Biochemist: What is the target, and where does the antibody sit?

Structural biologist: It is the archaeal small ribosomal subunit protein eS6. An antibody Fv is modelled against a patch of strands, short helices and loops. All structures and outcomes here are predictions, with no binding measurements behind them.

Biochemist: The target sequence is: MEYKINISNSKTGKSYQQEVKDEKAERLNGARLGESFDGSILGLKGYTLEITGGSDKSGFPMKKGVRGSGRVRILLRRGTGYRPEGRVRKKKTVRGERIDGDIVQINTKVIKEGKKSIDELLGASNPEDSGEKTEEEQKE

The starting Fv is: VH: QVKLVESGGGVVQPGRSLRLSCEASGFTLGIYQVHWVRQAPGKGLEWVAVIDALGEDKYYADSVKGRFTISRDNSKNTVFMQMDSLRAEDTAVYYCHRFTYGYYGVSDYWGQGTLVTVSS VL: DIQMTQSPSTLSASVGDRVTITCRASQSVRDWLAWYQQKAGKAPKLLIYKAKNLDSGVPSRFSGSGSETDFTLTISSLQPDDVATYYCQQLYDYPRTFGQGTKVEIK

Structure prediction before any mutation:
Amino acid sequence: MEYKINISNSKTGKSYQQEVKDEKAERLNGARLGESFDGSILGLKGYTLEITGGSDKSGFPMKKGVRGSGRVRILLRRGTGYRPEGRVRKKKTVRGERIDGDIVQINTKVIKEGKKSIDELLGASNPEDSGEKTEEEQKE
Amino acid sequence: QVKLVESGGGVVQPGRSLRLSCEASGFTLGIYQVHWVRQAPGKGLEWVAVIDALGEDKYYADSVKGRFTISRDNSKNTVFMQMDSLRAEDTAVYYCHRFTYGYYGVSDYWGQGTLVTVSS
Amino acid sequence: DIQMTQSPSTLSASVGDRVTITCRASQSVRDWLAWYQQKAGKAPKLLIYKAKNLDSGVPSRFSGSGSETDFTLTISSLQPDDVATYYCQQLYDYPRTFGQGTKVEIK
């Protein structure tokens, strides 16, 4: 079992991707869109992350408010990327709001920062020509 | 239904040990930090300890450092606190606490508490 | 350690009165502050998180304000059900210290 976890930090404008496998991945099963969890599972000591989205192997997205974890067909409302002309309603396949083993990608955002930057904690903070930029971004 | 249940409190003499347990039901503890908070009779709340989701990072209030050890067994959905060299000032109700932020607001769960009395 | 100082220690007011409780941190905790209500013999209950946000199911007469070092919990119209002890807690750094508590009573 393996999840790709995207991590967005709106304060720094940076995004990261981590993989979690096996026992760590299983801990996320049953967790719900909008819930937060301890970032230490991703190596982010001191961080708290919120689950903002996820998708399965076929690309079907998790949808907040849809109970359970499996795929369901729901009637779409006008809005969010769906703008039908006329009075047509469509059912679309989405997933329930809880993570299960069929999910492959999970999107998260930072809601509480730790004392060290994510770059520092991941150790893979690449010194790719962004040192001065990074200093200015950290300055806020 | 989400619940935290503490157990293991009791009456002991100074210098003795107790082990507290906090078992979760209705959710999996393994992705959350878990805290212990205590309250001496007629006194305010005192934060005692935390353990992270991996069980690797642990922090303690100065009043208990070196005497208390927090641990977890995620296969049992349980957090423990080993309390050694107990003193009279450790007499308190001990609460297990999980506090997380999220879109649905805050998930704030407290157990009912377990009483520890340290007296001669 | 970050010290949290609540004021007053005890407050006595009439039903319908506006009640204000303050909490001061010894250093900035940004907005990482929670307020709890505790009734006798029970576990604490969250009222306010991130200084200003009302927890689900908490009556709208409760509100929180402040940031950095100075925080206020307000009860706009005190009710008999509000008789309790109130605590602030900073969640910025370990140890996650509580204030000493404020006991609210009805005259």

Numbering is sequential along each chain. Antibody residues carry VH or VL, and the rest are the target's. What happens with VH Y32F and A53S?

Structural biologist: VH Tyr32 hydrogen-bonds to Glu35. VH Ala53 rests against Asp38 and Ile41, its backbone bonding to Arg27 and Asp38. The pair is predicted to be damaging, and no reliable pose emerges. The lost hydroxyl or a polar group in a snug spot could be responsible.

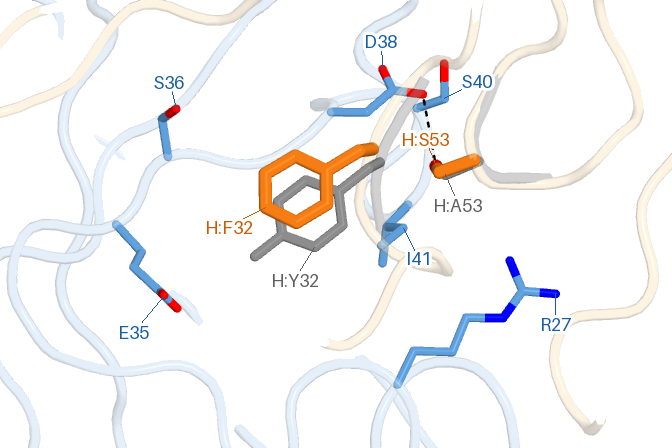
VH A53S and Y32F near Arg27, Glu35, Asp38 and Ile41, with old side chains gray, new ones orange and target residues blue. Dashes in these pictures mark polar contacts in a single prediction; a bond that most other predictions lack is treated as absent in the text.

Biochemist: What about VH Y59F and Y101W?

Structural biologist: VH Tyr59 has no steady contact, while VH Tyr101 touches Ile111 and bonds to Ser36 through its backbone. These mutations are predicted to weaken binding. The Fv cannot be placed confidently; perhaps the larger ring disturbs that backbone pairing.

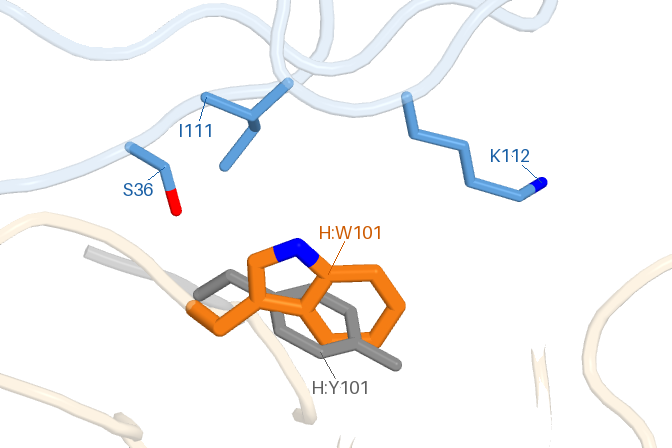
VH Y101W near Ser36, Ile111 and Lys112.

Biochemist: And VL L91W with R96K?

Structural biologist: The VL Leu91 backbone bonds to Lys112, whose positive charge lies near VL Arg96. This trial is predicted to be damaging, leaving the placement uncertain. Lysine keeps the like charge, and tryptophan may crowd the site.

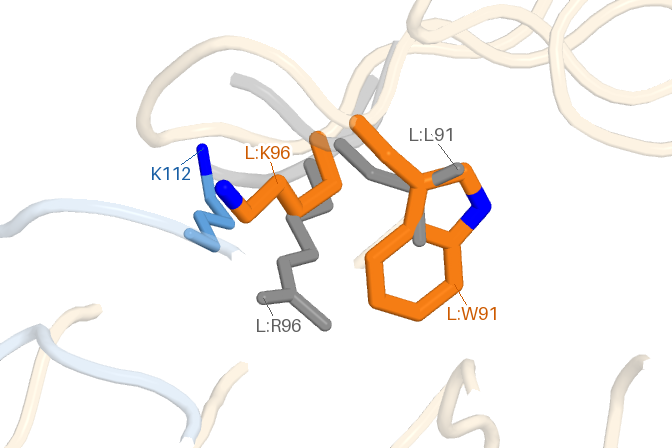
VL R96K and L91W near Lys112.

Biochemist: How do VH G30V, Y103E and V106A fare with VL Y92N?

Structural biologist: The VH Gly30 backbone bonds to Arg27. VH Tyr103 lies against Gly34 and Lys64, pairing backbones with Gly34. VH Val106 has no steady contact, and VL Tyr92 grazes Lys112. The set is predicted to strengthen binding and becomes the running best. VH Val30 adds packing against Arg27, and the VH Glu103 backbone bonds to Glu50 despite their like charges. Contacts at the other two positions are unchanged, while VH Tyr101 loses its backbone pairing with Ser36. The new contacts plausibly explain the gain, but no mutation is isolated.

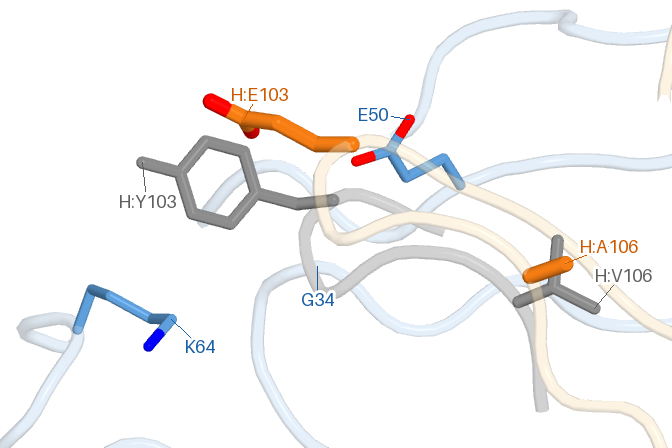
VH Y103E and V106A, shown with Gly34, Glu50 and Lys64.

Biochemist: What does adding VH G102K and VL L91G do?

Structural biologist: VH Gly102 skims Glu50 and Ile111, and VL Leu91 has its backbone bond to Lys112. The pair is predicted to be advantageous and is carried forward. VH Lys102 also brushes Gly34 and Ser36, and VL Gly91 keeps the bond. Elsewhere, Glu35 gains packing from VH Ile31 and a hydrogen bond from VH Tyr32, while VL Asp93 gains a salt bridge to Lys115. That suggests the whole Fv settles better.

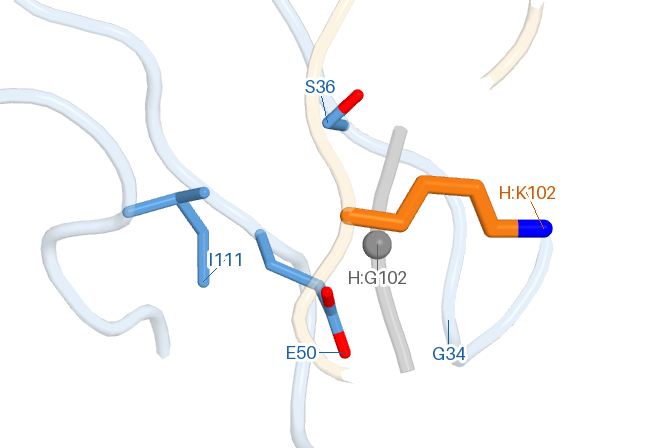
VH G102K near Gly34, Ser36, Glu50 and Ile111.

Biochemist: What about VH L54F with VL K50R?

Structural biologist: VH Leu54 nestles among Lys24, Arg27, Ser40 and Ile41; VL Lys50 has no stable partner. This trial is predicted to weaken binding greatly, and yields no dependable pose. A rigid ring may not fit where leucine does.

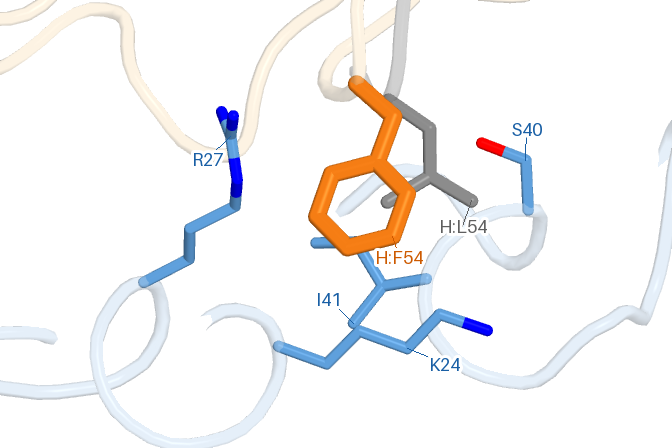
VH L54F near Lys24, Arg27, Ser40 and Ile41.

Biochemist: And VH K102Y with E103Q?

Structural biologist: VH Lys102 makes only light contacts. VH Glu103, besides bonding to Glu50, now lies against Lys109 in a salt bridge. The pair is predicted to be severely damaging, with no trustworthy placement. Glutamine cannot form that bridge, though the bulky tyrosine could also matter.

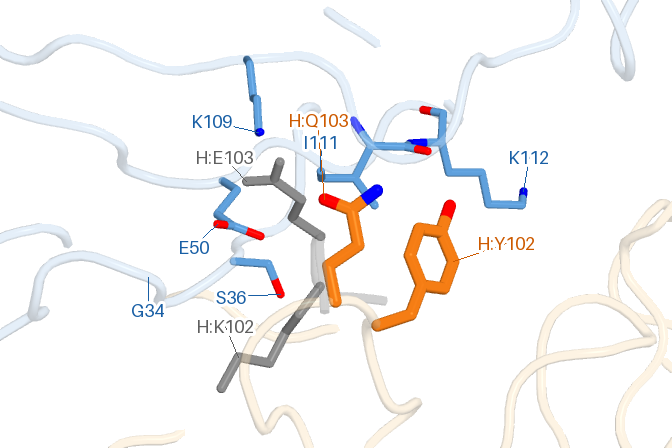
VH E103Q and K102Y laid onto the earlier pose, near Glu50, Lys109 and Ile111.

Biochemist: What happens with VH I31M and A53H?

Structural biologist: VH Ile31 contacts Arg27, Glu35, Phe37 and Ile41 and pairs backbones with Asp38; VH Ala53 sits against Asp38 and Ile41. Binding is predicted to weaken sharply. No pose is convincing, and I suspect histidine is too large, although methionine may also fit poorly.

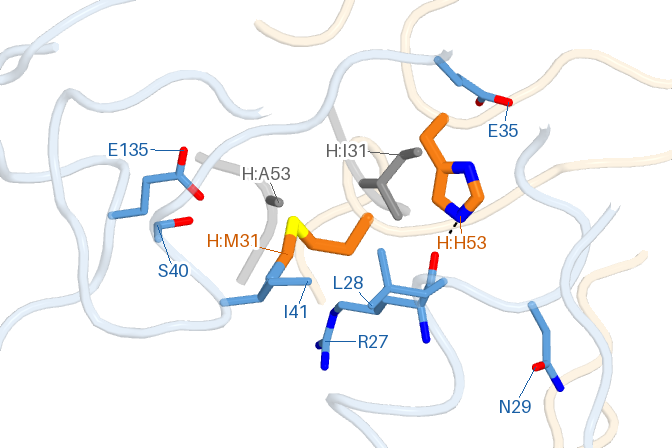
VH I31M and A53H near Arg27, Leu28, Glu35 and Ile41.

Biochemist: Suppose VH K102G and A106V and VL G91L and N92Y restore the starting residues?

Structural biologist: VH Lys102 has its light contacts, VH Ala106 has nothing steady, VL Gly91 bonds to Lys112, and VL Asn92 grazes Lys115. Reverting is predicted to be damaging. VL Leu91 and VL Tyr92 only brush Lys112. VH Ile31 loses packing against Glu35, as does VH Glu103 against Lys109. VH Tyr104 gains Leu33, Gly34 and Lys64, apparently without compensating.

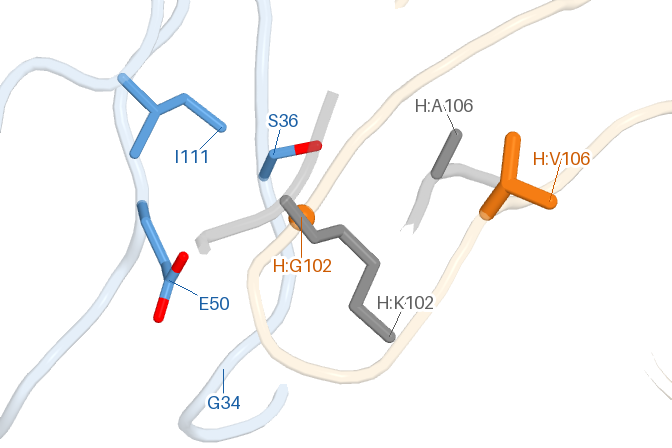
VH K102G and A106V, shown with Gly34, Ser36, Glu50 and Ile111.

Biochemist: What about VH D57L alone?

Structural biologist: VH Asp57 rests against Lys45 in a salt bridge. The mutation is predicted to be highly damaging, and the Fv has no reliable position. Leucine cannot pair with lysine's charge, which probably explains the loss.

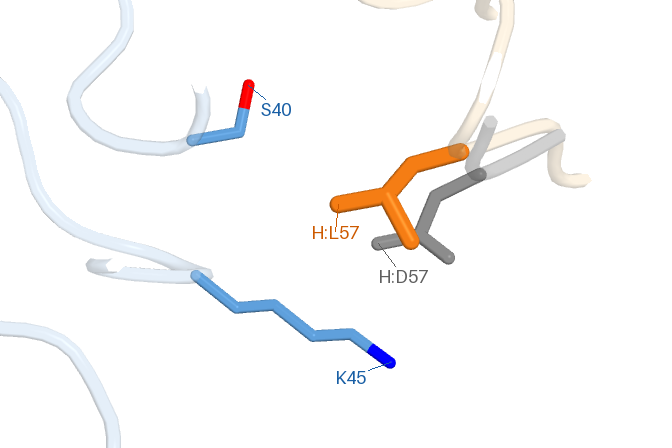
VH D57L laid onto the earlier pose, near Ser40 and Lys45.

Biochemist: And VH Q33K?

Structural biologist: VH Gln33 lies against Asp38. Lysine is predicted to be tolerated, with about the same outcome, and is not kept. It retains the contact and adds a salt bridge, whose benefit may be offset by stripping water from the charges.

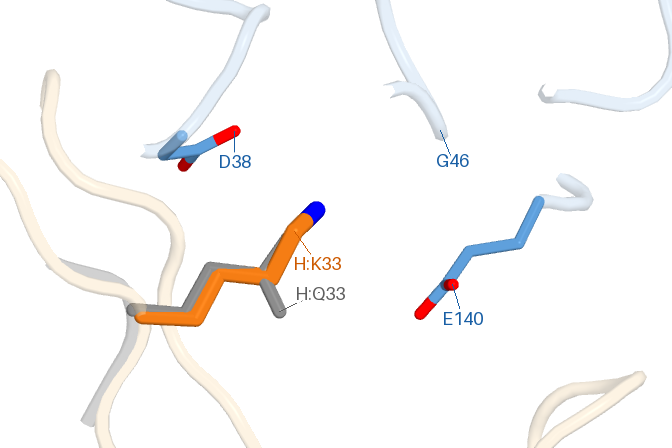
VH Q33K, shown with Asp38, Gly46 and Glu140.

Biochemist: How do VH Y59L and K102Q fare with VL W32P and R96A?

Structural biologist: VH Tyr59 grazes Lys45, and VH Lys102 skims the strands. VL Trp32 leans on Lys112, with VL Arg96 nearby. Together the mutations are predicted to weaken binding. VH Gln102 keeps the light contacts, the other three make no steady ones, and VH Tyr101 gains packing against Ile111. Losing the tryptophan ring may outweigh any relief of charge repulsion.

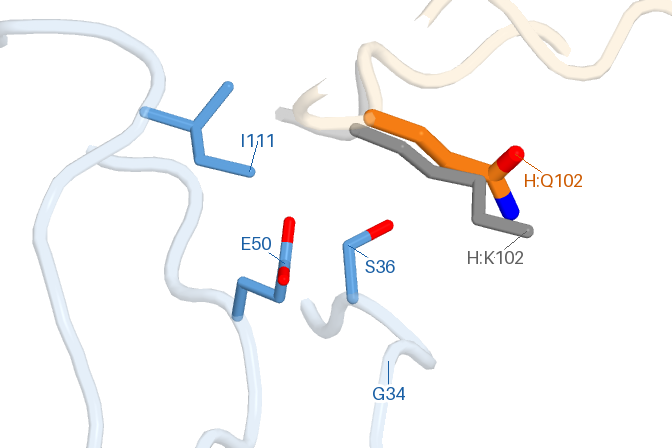
VH K102Q near Gly34, Ser36, Glu50 and Ile111.

Biochemist: What does VL D31E do?

Structural biologist: VL Asp31 has no steady target contact. This mutation is predicted to strengthen binding and joins the running best. VL Glu31 forms a salt bridge with Lys11, probably because its extra methylene supplies the reach. VL Arg30 also gains a hydrogen bond to the Glu113 backbone.

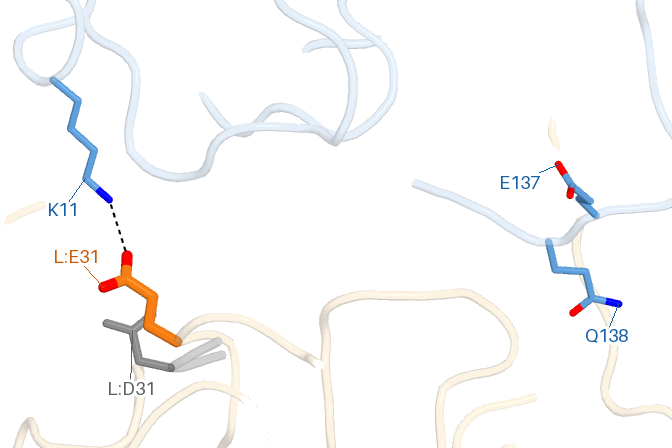
VL D31E, shown with Lys11, Glu137 and Gln138.

Biochemist: What about VH D52Y and Y59N with VL R30N and R96K?

Structural biologist: VH Asp52 and VL Arg96 lie near like charges, Asp38 and Lys112 respectively. VH Tyr59 now hydrogen-bonds to Lys45, and VL Arg30 to Glu113. The set is predicted to be damaging. The Fv docks differently: VH Tyr52 meets target Gly30 and Arg98, and VL Asn30 meets target Gly70 and Arg71. Added bulk and lost hydrogen bonds may disfavor the earlier arrangement.

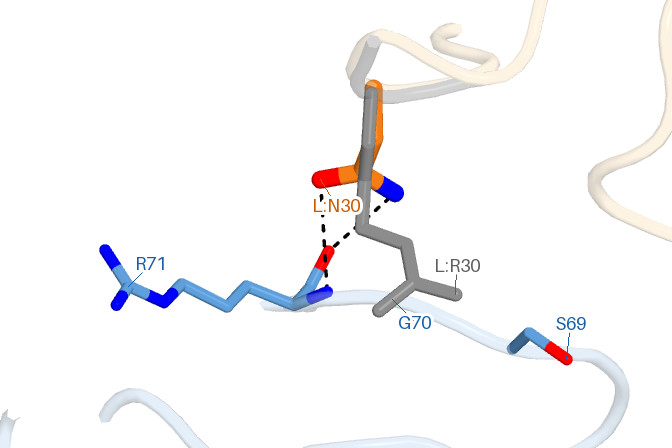
VL R30N near Ser69, Gly70 and Arg71, with the earlier binder laid onto the variant's pose.

Biochemist: And VL K52T?

Structural biologist: VL Lys52 makes no lasting contact. Threonine is predicted to be tolerated, with little change, so the running best stands. It does not engage the target either, which probably explains the indifference.

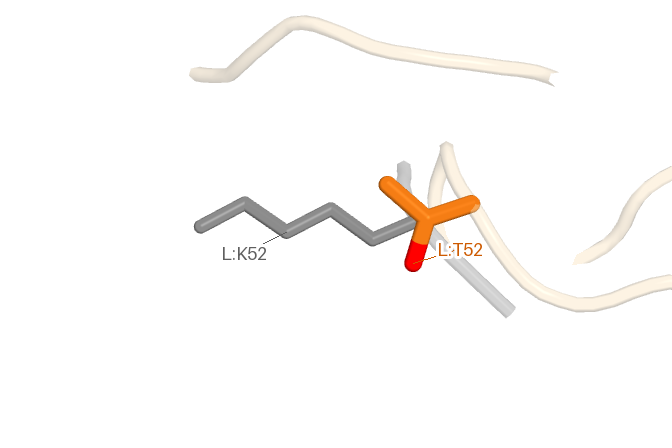
VL K52T, with no target residue close enough to draw.

Biochemist: What happens with VH L54S and E103Y plus VL Y94N and P95H?

Structural biologist: VH Leu54 sits against the helices, and VH Glu103 engages Glu50 and Lys109. VL Tyr94 and VL Pro95 lack steady contacts. This trial is predicted to weaken binding greatly, with no credible pose. Removing both the leucine packing and the salt bridge is a likely cause, though the VL loop could also change shape.

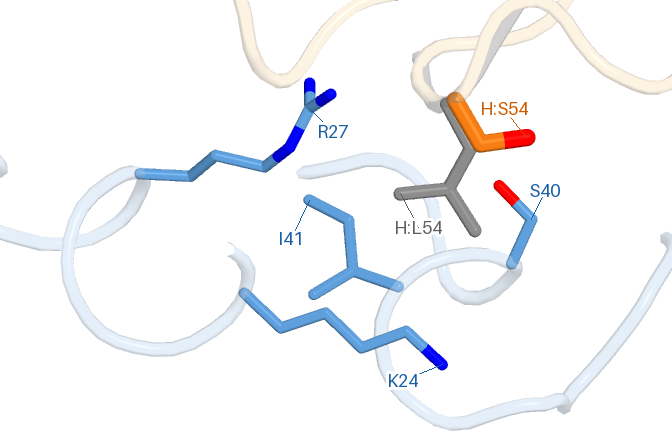
VH L54S laid onto the earlier pose, near Lys24, Arg27, Ser40 and Ile41.

Biochemist: Which design is best overall?

Structural biologist: The one carrying VH G30V, G102K, Y103E and V106A with VL D31E, L91G and Y92N. It is predicted to bind far better than the start, with moderate confidence in its interface. Its sequence is: VH: QVKLVESGGGVVQPGRSLRLSCEASGFTLVIYQVHWVRQAPGKGLEWVAVIDALGEDKYYADSVKGRFTISRDNSKNTVFMQMDSLRAEDTAVYYCHRFTYKEYGASDYWGQGTLVTVSS VL: DIQMTQSPSTLSASVGDRVTITCRASQSVREWLAWYQQKAGKAPKLLIYKAKNLDSGVPSRFSGSGSETDFTLTISSLQPDDVATYYCQQGNDYPRTFGQGTKVEIK

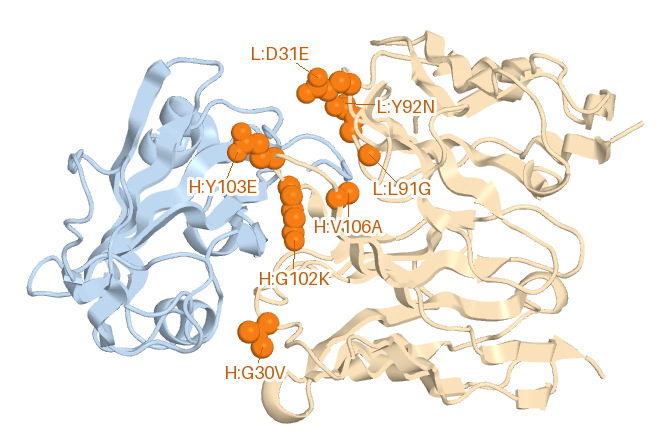
The whole final complex, with the target pale blue, the binder pale orange and side chains that differ from the start as orange spheres.

Biochemist: So what does this target want from a binder?

Structural biologist: The predictions favor aliphatic side chains around Arg27 and Ile41: VH Val30, VH Ile31, a small VH Ala53 and VH Leu54, with VH Tyr32 bonding to Glu35 alongside. They also favor acids facing the target's lysines: VH Asp57 at Lys45, VH Glu103 at Lys109, VL Glu31 at Lys11 and VL Asp93 at Lys115. Of these, only VH Asp57 and VL Glu31 are supported by single mutations. Lys112 appears to suit the VL Trp32 ring and a backbone bond from VL Gly91, which is favored together with VH Lys102. The predictions argue against enlarging VH Ala53, making VH Leu54 aromatic or small and polar, and neutralizing VH Asp57 or VH Glu103. An extra salt bridge, as at Asp38, does not guarantee a predicted gain.